Client: The target is the crossover junction endodeoxyribonuclease RusA: MSDWLEIALPYPPSVNHYWRHTRNGRHYISEKGQAFREQVVEICKQFDPFKGAVQTVLQVYYPDKRRRDPDNLEKALWDALTIGGLIEEDHNQILVDKRMITAGFKKGGMIILKIRDYGNA

The starting design is a 68-residue minibinder: QPPSPRAKFSPEELWRRLVALVEKLSKMKSPEEVANFVRILEINVLLNGGSEELVERVRRFREEILRQ

Backbone model:
Amino acid sequence: MSDWLEIALPYPPSVNHYWRHTRNGRHYISEKGQAFREQVVEICKQFDPFKGAVQTVLQVYYPDKRRRDPDNLEKALWDALTIGGLIEEDHNQILVDKRMITAGFKKGGMIILKIRDYGNA
Amino acid sequence: QPPSPRAKFSPEELWRRLVALVEKLSKMKSPEEVANFVRILEINVLLNGGSEELVERVRRFREEILRQ
Repeated sequence: MSDWLEIALPYPPSVNHYWRHTRNGRHYISEKGQAFREQVVEICKQFDPFKGAVQTVLQVYYPDKRRRDPDNLEKALWDALTIGGLIEEDHNQILVDKRMITAGFKKGGMIILKIRDYGNA
Repeated sequence: QPPSPRAKFSPEELWRRLVALVEKLSKMKSPEEVANFVRILEINVLLNGGSEELVERVRRFREEILRQ
């Protein structure tokens, strides 16, 4: 019996669509970025948060077969999970052991997050 | 199947929250985009020990969104 929590999450918008830029160089979150963040926050509210270090596996179903930079996906996702409170922070002392797997392709995209306390099994 | 030990909400509360989110998103997103989010919520109900009745309600809701 697995002690992993498995959560389905939306696929984030691209970096070019996540942020808006003002004429004087300031950045703010776009409507698409805000919607993604709110969706993740609402999902996080359904579960008791993890405290301390976690082990994670991201199983990524990309929305199409275009080449993509996985780092951009991760930054948006970990930030949203931190804002939603599922994890305490998105740095190396919390995300101690993480994997990312290209699991396939699905229209609209999807991510399955598997997560558990690190070292406790 | 038993619910995840970390899951906090009853099926009734999950349904209420889902409906509210869909109403909010439908003002700003296409039916296809809204249906994709509902598909993700459907999968979460499957994964985390919701009721089979809730899964079916969510699936039907997604199909209605696509009919417009």

Where does it sit?

Consultant: Its opening loop and two helices cover the target's strand from L5 to L9, its helix around E38 to Q46, the following loop through F47 and D48, and a patch around M110. All structures and outcomes here are computed predictions, with no binding measurements behind them.

Client: Binder F9, in the opening loop, rests against target K45 and Q46. What does F9->L do?

Consultant: It is predicted to diminish binding. Leucine reaches the same residues, but binder K8 loses its hydrogen bond to the target's K45 backbone. The broad ring may support this loop better.

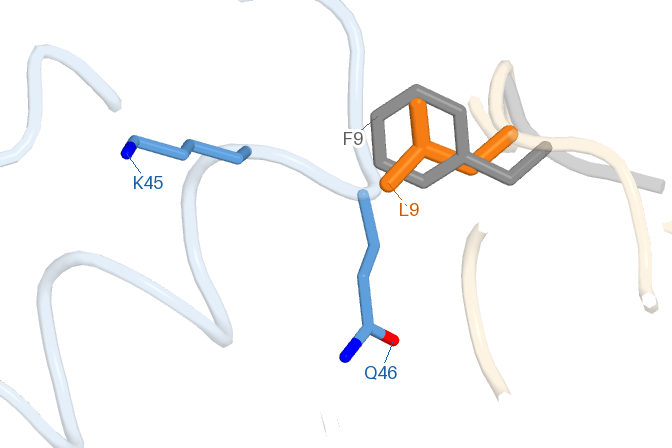
F9->L, with the old side chain in gray, the new one in orange, and target K45 and Q46 in blue. Here and below, any dashes link polar atoms that lie close in one sampled model; some don't hold up in repeat predictions, and the text doesn't count them.

Client: And F9->R, at that same spot?

Consultant: This too is predicted to diminish binding. Arginine hydrogen-bonds with target K45 and Q46, but binder K8 and N48 lose bonds to the target backbone. The new polar links apparently don't repay what is lost.

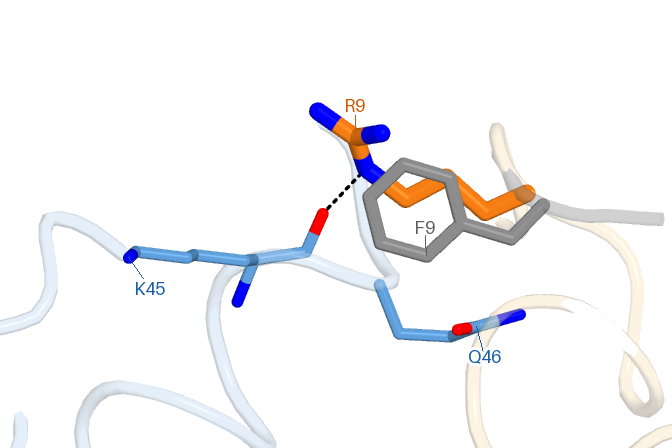
F9->R beside target K45 and Q46.

Client: Binder F37, on helix 2, lies against target Q39 and I43. How does F37->Q fare?

Consultant: The swap is predicted to diminish binding. Glutamine keeps only Q39, and binder L41 also loses touch with target I43, which probably prefers a hydrophobic cover.

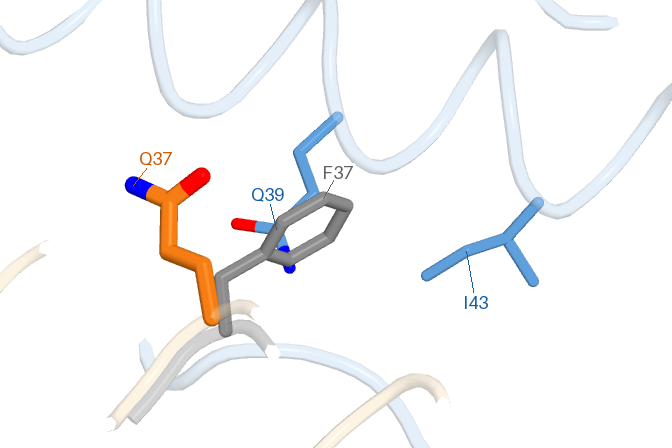
F37->Q with target Q39 and I43.

Client: In the binder's loop, R6 touches target L5, D48 and F50, hydrogen-bonds to the backbone of D48 and P49, and forms a salt bridge with D117. What about R6->L?

Consultant: Diminished binding is predicted. Leucine trades that network for contact with target Q46, and binder A7 and K8 lose contacts too. Salt bridges appear elsewhere, but seemingly cannot replace arginine's reach, charge and hydrogen bonds.

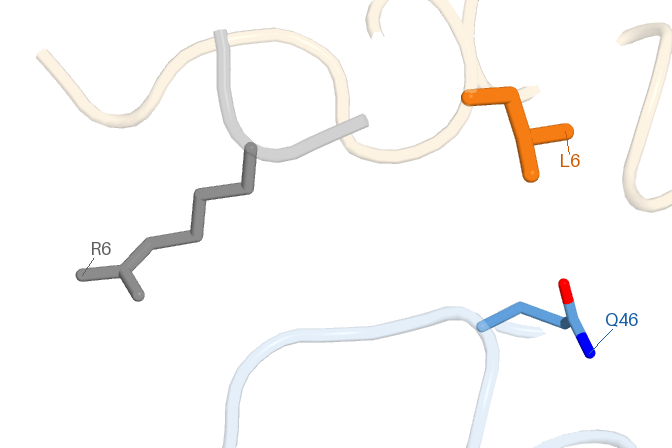
R6->L near target Q46, with the old binder laid onto the new pose.

Client: What if a large ring takes that arginine's place, with R6->W?

Consultant: That is also predicted to diminish binding. Tryptophan settles against target Q46 and F47, without the links to D48, P49 and D117. Bulk appears to be no substitute for polar anchoring.

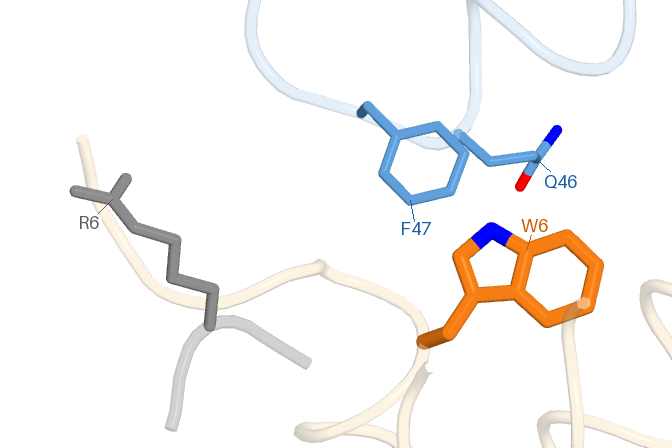
R6->W near target Q46 and F47, with the old binder laid onto the new pose.

Client: Another variant pairs R6->Y with R17->K. Binder R17, on helix 1, forms a salt bridge with target E42 and sits near the like charge of K45.

Consultant: Together they are predicted to diminish binding sharply. The binder cannot be placed reliably, so its contacts are unknown. Losing the R6 network plausibly contributes, but the two swaps can't be separated.

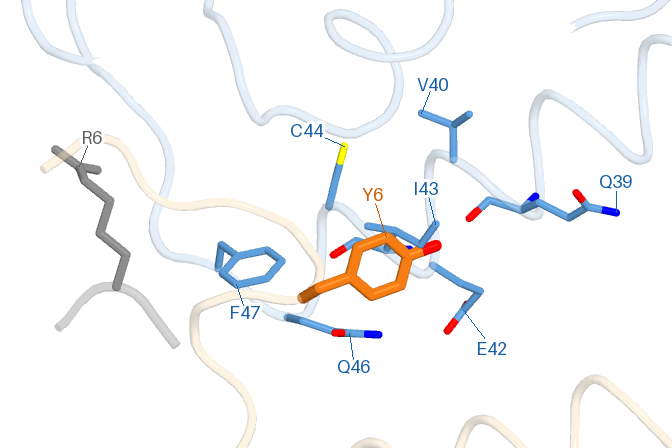
R6->Y, with the variant laid onto the earlier design's pose near target E42, I43, Q46 and F47.

Client: How about K8->Y with R39->V? Binder K8 lies along target Q46 to D48 and bonds to the backbone of K45 and Q46. Binder R39, on helix 2, bonds to the target backbone at K107 and G109.

Consultant: The pair is predicted to diminish binding. Tyrosine reaches target P49 and hydrogen-bonds to D48, but drops the K45 bond, while valine only grazes target K106. Binder N48 also loses its bond to target E6. The lost backbone bonds may outweigh the gains, though neither swap is isolated.

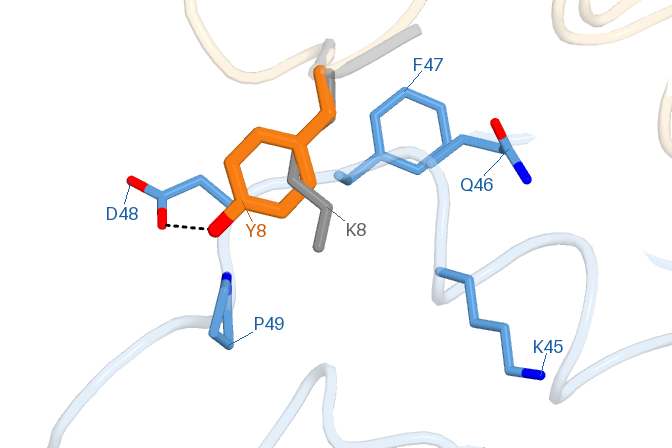
K8->Y along target K45 to P49.

Client: Binder L21, on helix 1, touches target E42. What happens with L21->M?

Consultant: It is predicted to boost binding, and this becomes the best design so far. Methionine keeps E42 and adds target E38. Its longer, flexible chain probably lies better along the carbon stems of those glutamates.

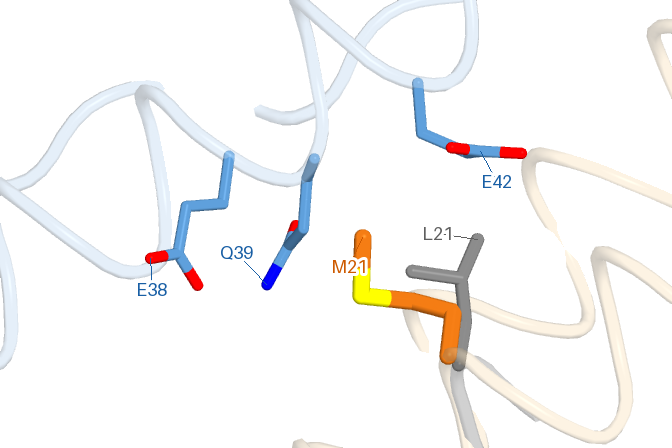
L21->M with target E38, Q39 and E42.

Client: With M21 carried forward, what of I43->L plus G49->Y, both on helix 2? Binder I43 touches target A8 and M110, while G49 has no consistent partner.

Consultant: Predicted binding is about the same, so neither is kept. Leucine covers the same residues and tyrosine merely brushes target Q46, which suggests little changes at the interface.

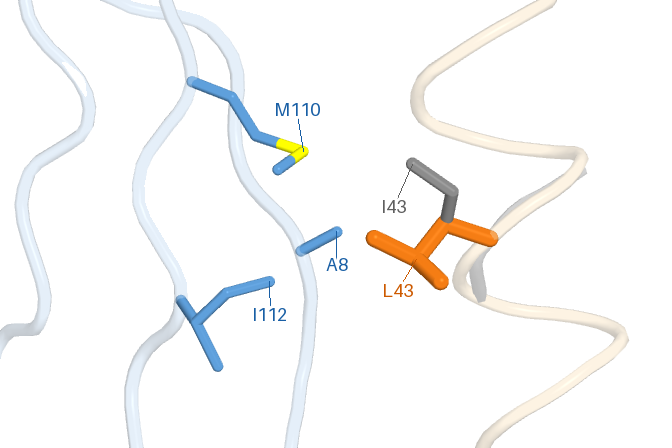
Binder I43->L with target A8, M110 and I112.

Client: Binder M21 now spans target E38 and E42. And M21->H?

Consultant: Histidine is predicted to diminish binding. It touches only E42, and binder R17 loses its salt bridge to that residue. A rigid, polar ring may fit here less well than a pliable chain.

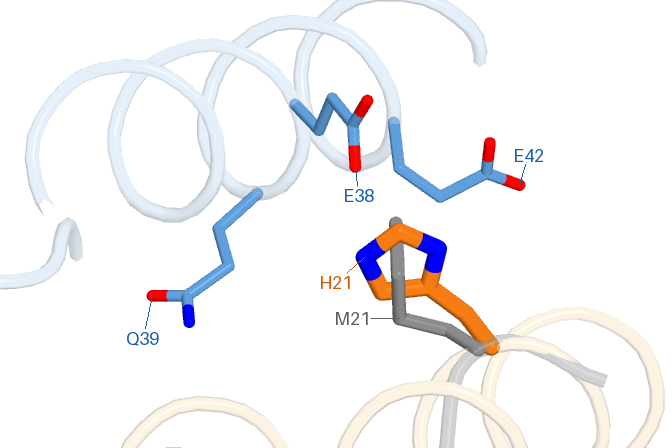
M21->H with target E38, Q39 and E42.

Client: Next, R6->F replaces the arginine paired with target D117, and N48->E replaces a helix 2 asparagine that touches target F47 and bonds to the E6 backbone.

Consultant: This variant is predicted to diminish binding. Both new side chains contact target F47, but the polar links of both old ones vanish. Neither new side chain can donate a hydrogen bond to a backbone carbonyl, so either could be responsible.

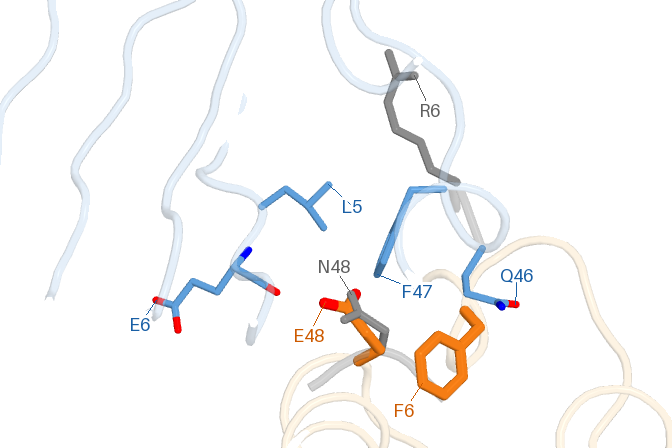
R6->F and N48->E near target L5, E6, Q46 and F47, with the old binder laid onto the new pose.

Client: In the best design so far, binder K8 touches target Q46 and F47 and shares a backbone bond with Q46. Does K8->R matter?

Consultant: It leaves predicted binding essentially unchanged, and K8 stays. Arginine adds a salt bridge to target D48 and a bond to the K45 backbone. The contacts don't explain why that brings no benefit.

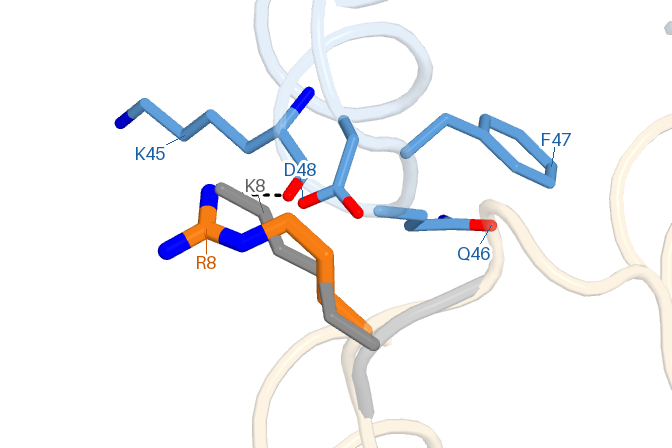
K8->R along target K45 to D48.

Client: With M21 present, binder F37 contacts just target Q39. How does F37->Q do in this setting?

Consultant: Again it is predicted to diminish binding. Glutamine keeps that contact and even hydrogen-bonds to Q39, so the ring's nonpolar surface seems to be worth more than the bond.

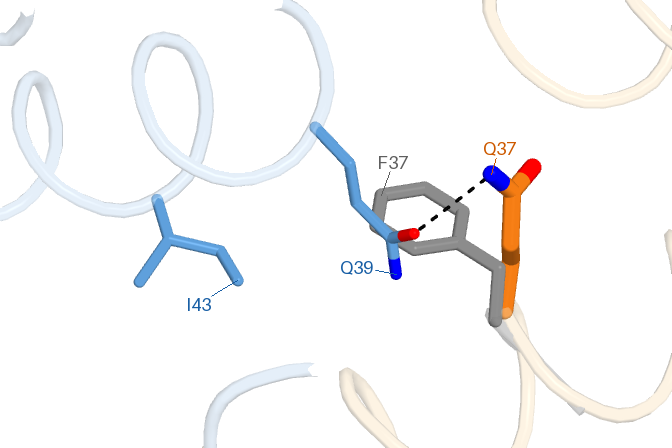
F37->Q in the M21 design, with target Q39 and I43.

Client: Binder G49 still has no regular contact. What does G49->F do?

Consultant: The prediction is a boost in binding, so F49 joins M21. The ring meets target F47, and binder N44 picks up target I7. Aromatic packing where glycine offered no side chain is the likely benefit. The earlier tyrosine, in a paired swap, missed F47.

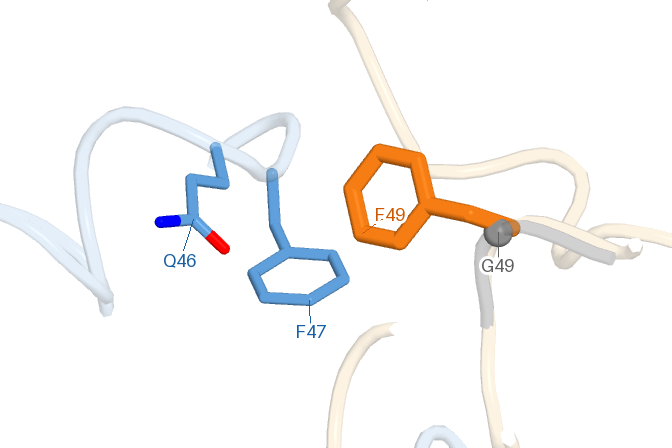
G49->F beside target Q46 and F47.

Client: What about adding S4->H and L41->Y? Binder S4, in the loop, just skims target L5, and L41, on helix 2, rests on target I43.

Consultant: The combination is predicted to boost binding, and both are carried forward. Histidine lies against target L5 and bonds to the W4 backbone, while tyrosine leaves target I43 and only grazes Q46. Binder E32 gains a salt bridge with target K107, and binder F49 reaches Q46. Histidine's contacts are suggestive, but the credit belongs to the pair.

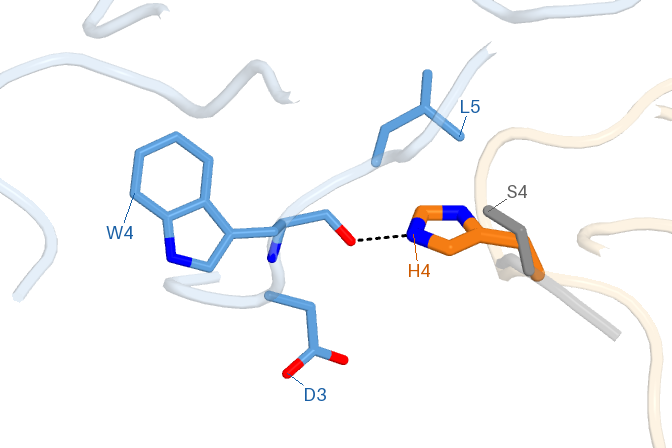
S4->H with target D3, W4 and L5.

Client: Suppose H4->S removes that histidine, together with I40->Q. Binder I40, on helix 2, sits on target A8, L9, P10 and M110.

Consultant: That is predicted to diminish binding. Serine loses the bond to target W4. Glutamine keeps isoleucine's neighbors but puts an amide on a nonpolar patch. Either change could be costly.

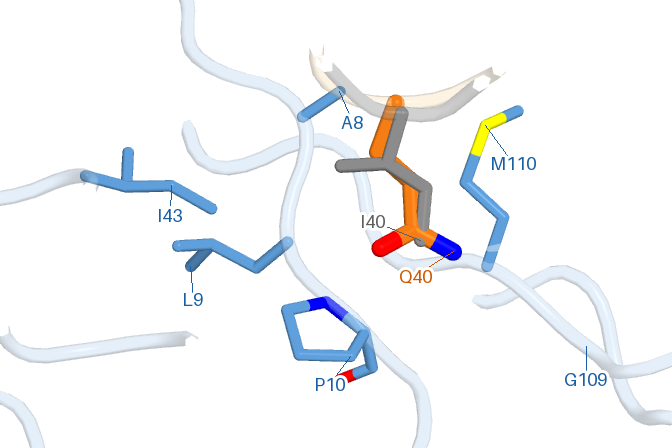
I40->Q among target A8, L9, P10 and M110.

Client: Binder A7, in the loop, touches target F47. What comes of A7->F?

Consultant: The larger residue is predicted to diminish binding. It contacts target Q46 and F47, while binder F49 loses both. The two binder rings probably compete for the same surface.

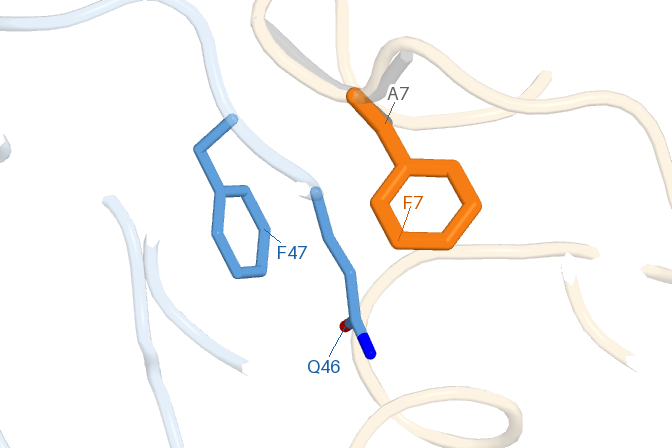
A7->F beside target Q46 and F47.

Client: And F37->E with F49->Y? Here binder F37 covers target Q39 and I43, and binder F49 covers target Q46 and F47.

Consultant: They are predicted to diminish binding greatly. Glutamate loses target I43, and tyrosine exchanges its packing for a bond to the Q46 backbone. Giving up hydrophobic contact in both places is the likely cause, in unknown shares.

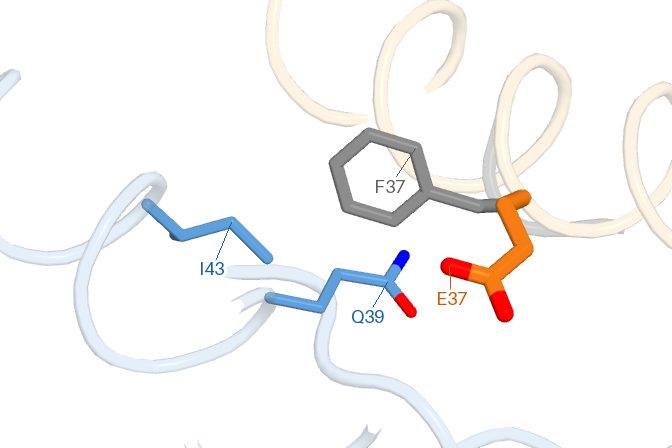
F37->E with target Q39 and I43.

Client: Binder N36, on helix 2, lightly brushes target K107 to G109. What does N36->Y bring?

Consultant: Predicted binding holds about level, so N36 stays. Tyrosine lies against target P10, G108 and G109 and bonds to the backbone of Y11, G108 and G109. Binder E32 loses its salt bridge with target K107, which may offset those gains.

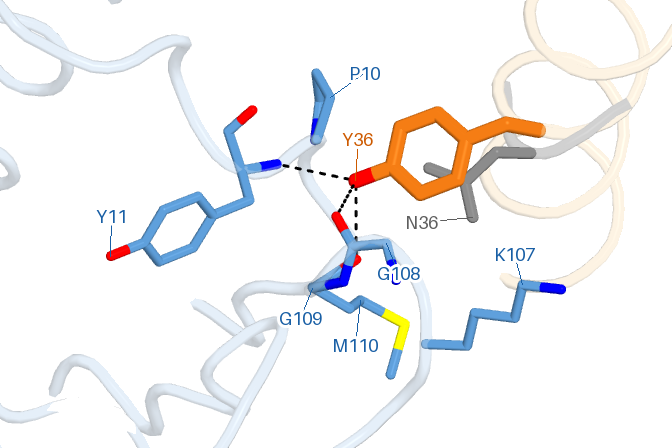
N36->Y with target P10, Y11 and K107 to M110.

Client: Which design is best overall?

Consultant: The one with S4->H, L21->M, L41->Y and G49->F. It is predicted to bind far better than the start, and its interface is modelled with confidence: QPPHPRAKFSPEELWRRLVAMVEKLSKMKSPEEVANFVRIYEINVLLNFGSEELVERVRRFREEILRQ

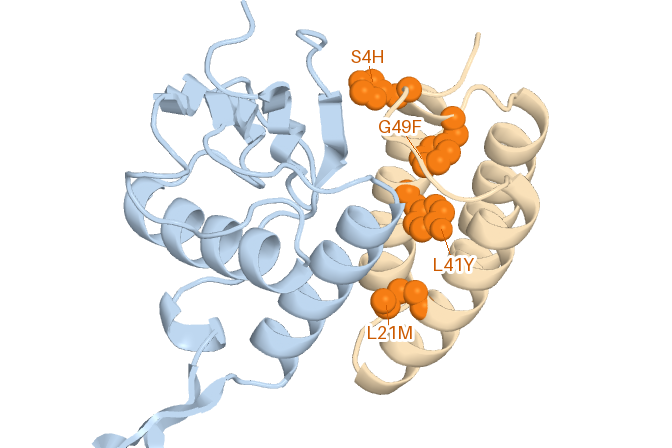
The final complex, with the target pale blue, the binder pale orange, and side chains that differ from the start as orange spheres.

Client: So what does this target want from a binder?

Consultant: The predictions favor a polar anchor beside hydrophobic packing. The anchor is binder R6, tied to target D117 and the backbone of D48 and P49. Binder H4, N44 and N48 add bonds to the target backbone, and binder R17 pairs with target E42.

For packing, they favor phenylalanine at binder positions 9, 37 and 49, along the target helix and F47, and methionine at 21 against target E38 and E42. Aliphatic residues at binder positions 40 and 43 cover target A8 and M110, and a small residue at 7 appears to leave room for binder F49. Binder H4 and Y41 are supported as a pair.

They argue against replacing R6 with a hydrophobic residue, making positions 21 or 37 polar, or crowding target F47. Extra contacts alone, as with binder R8 or Y36, need not improve predicted binding.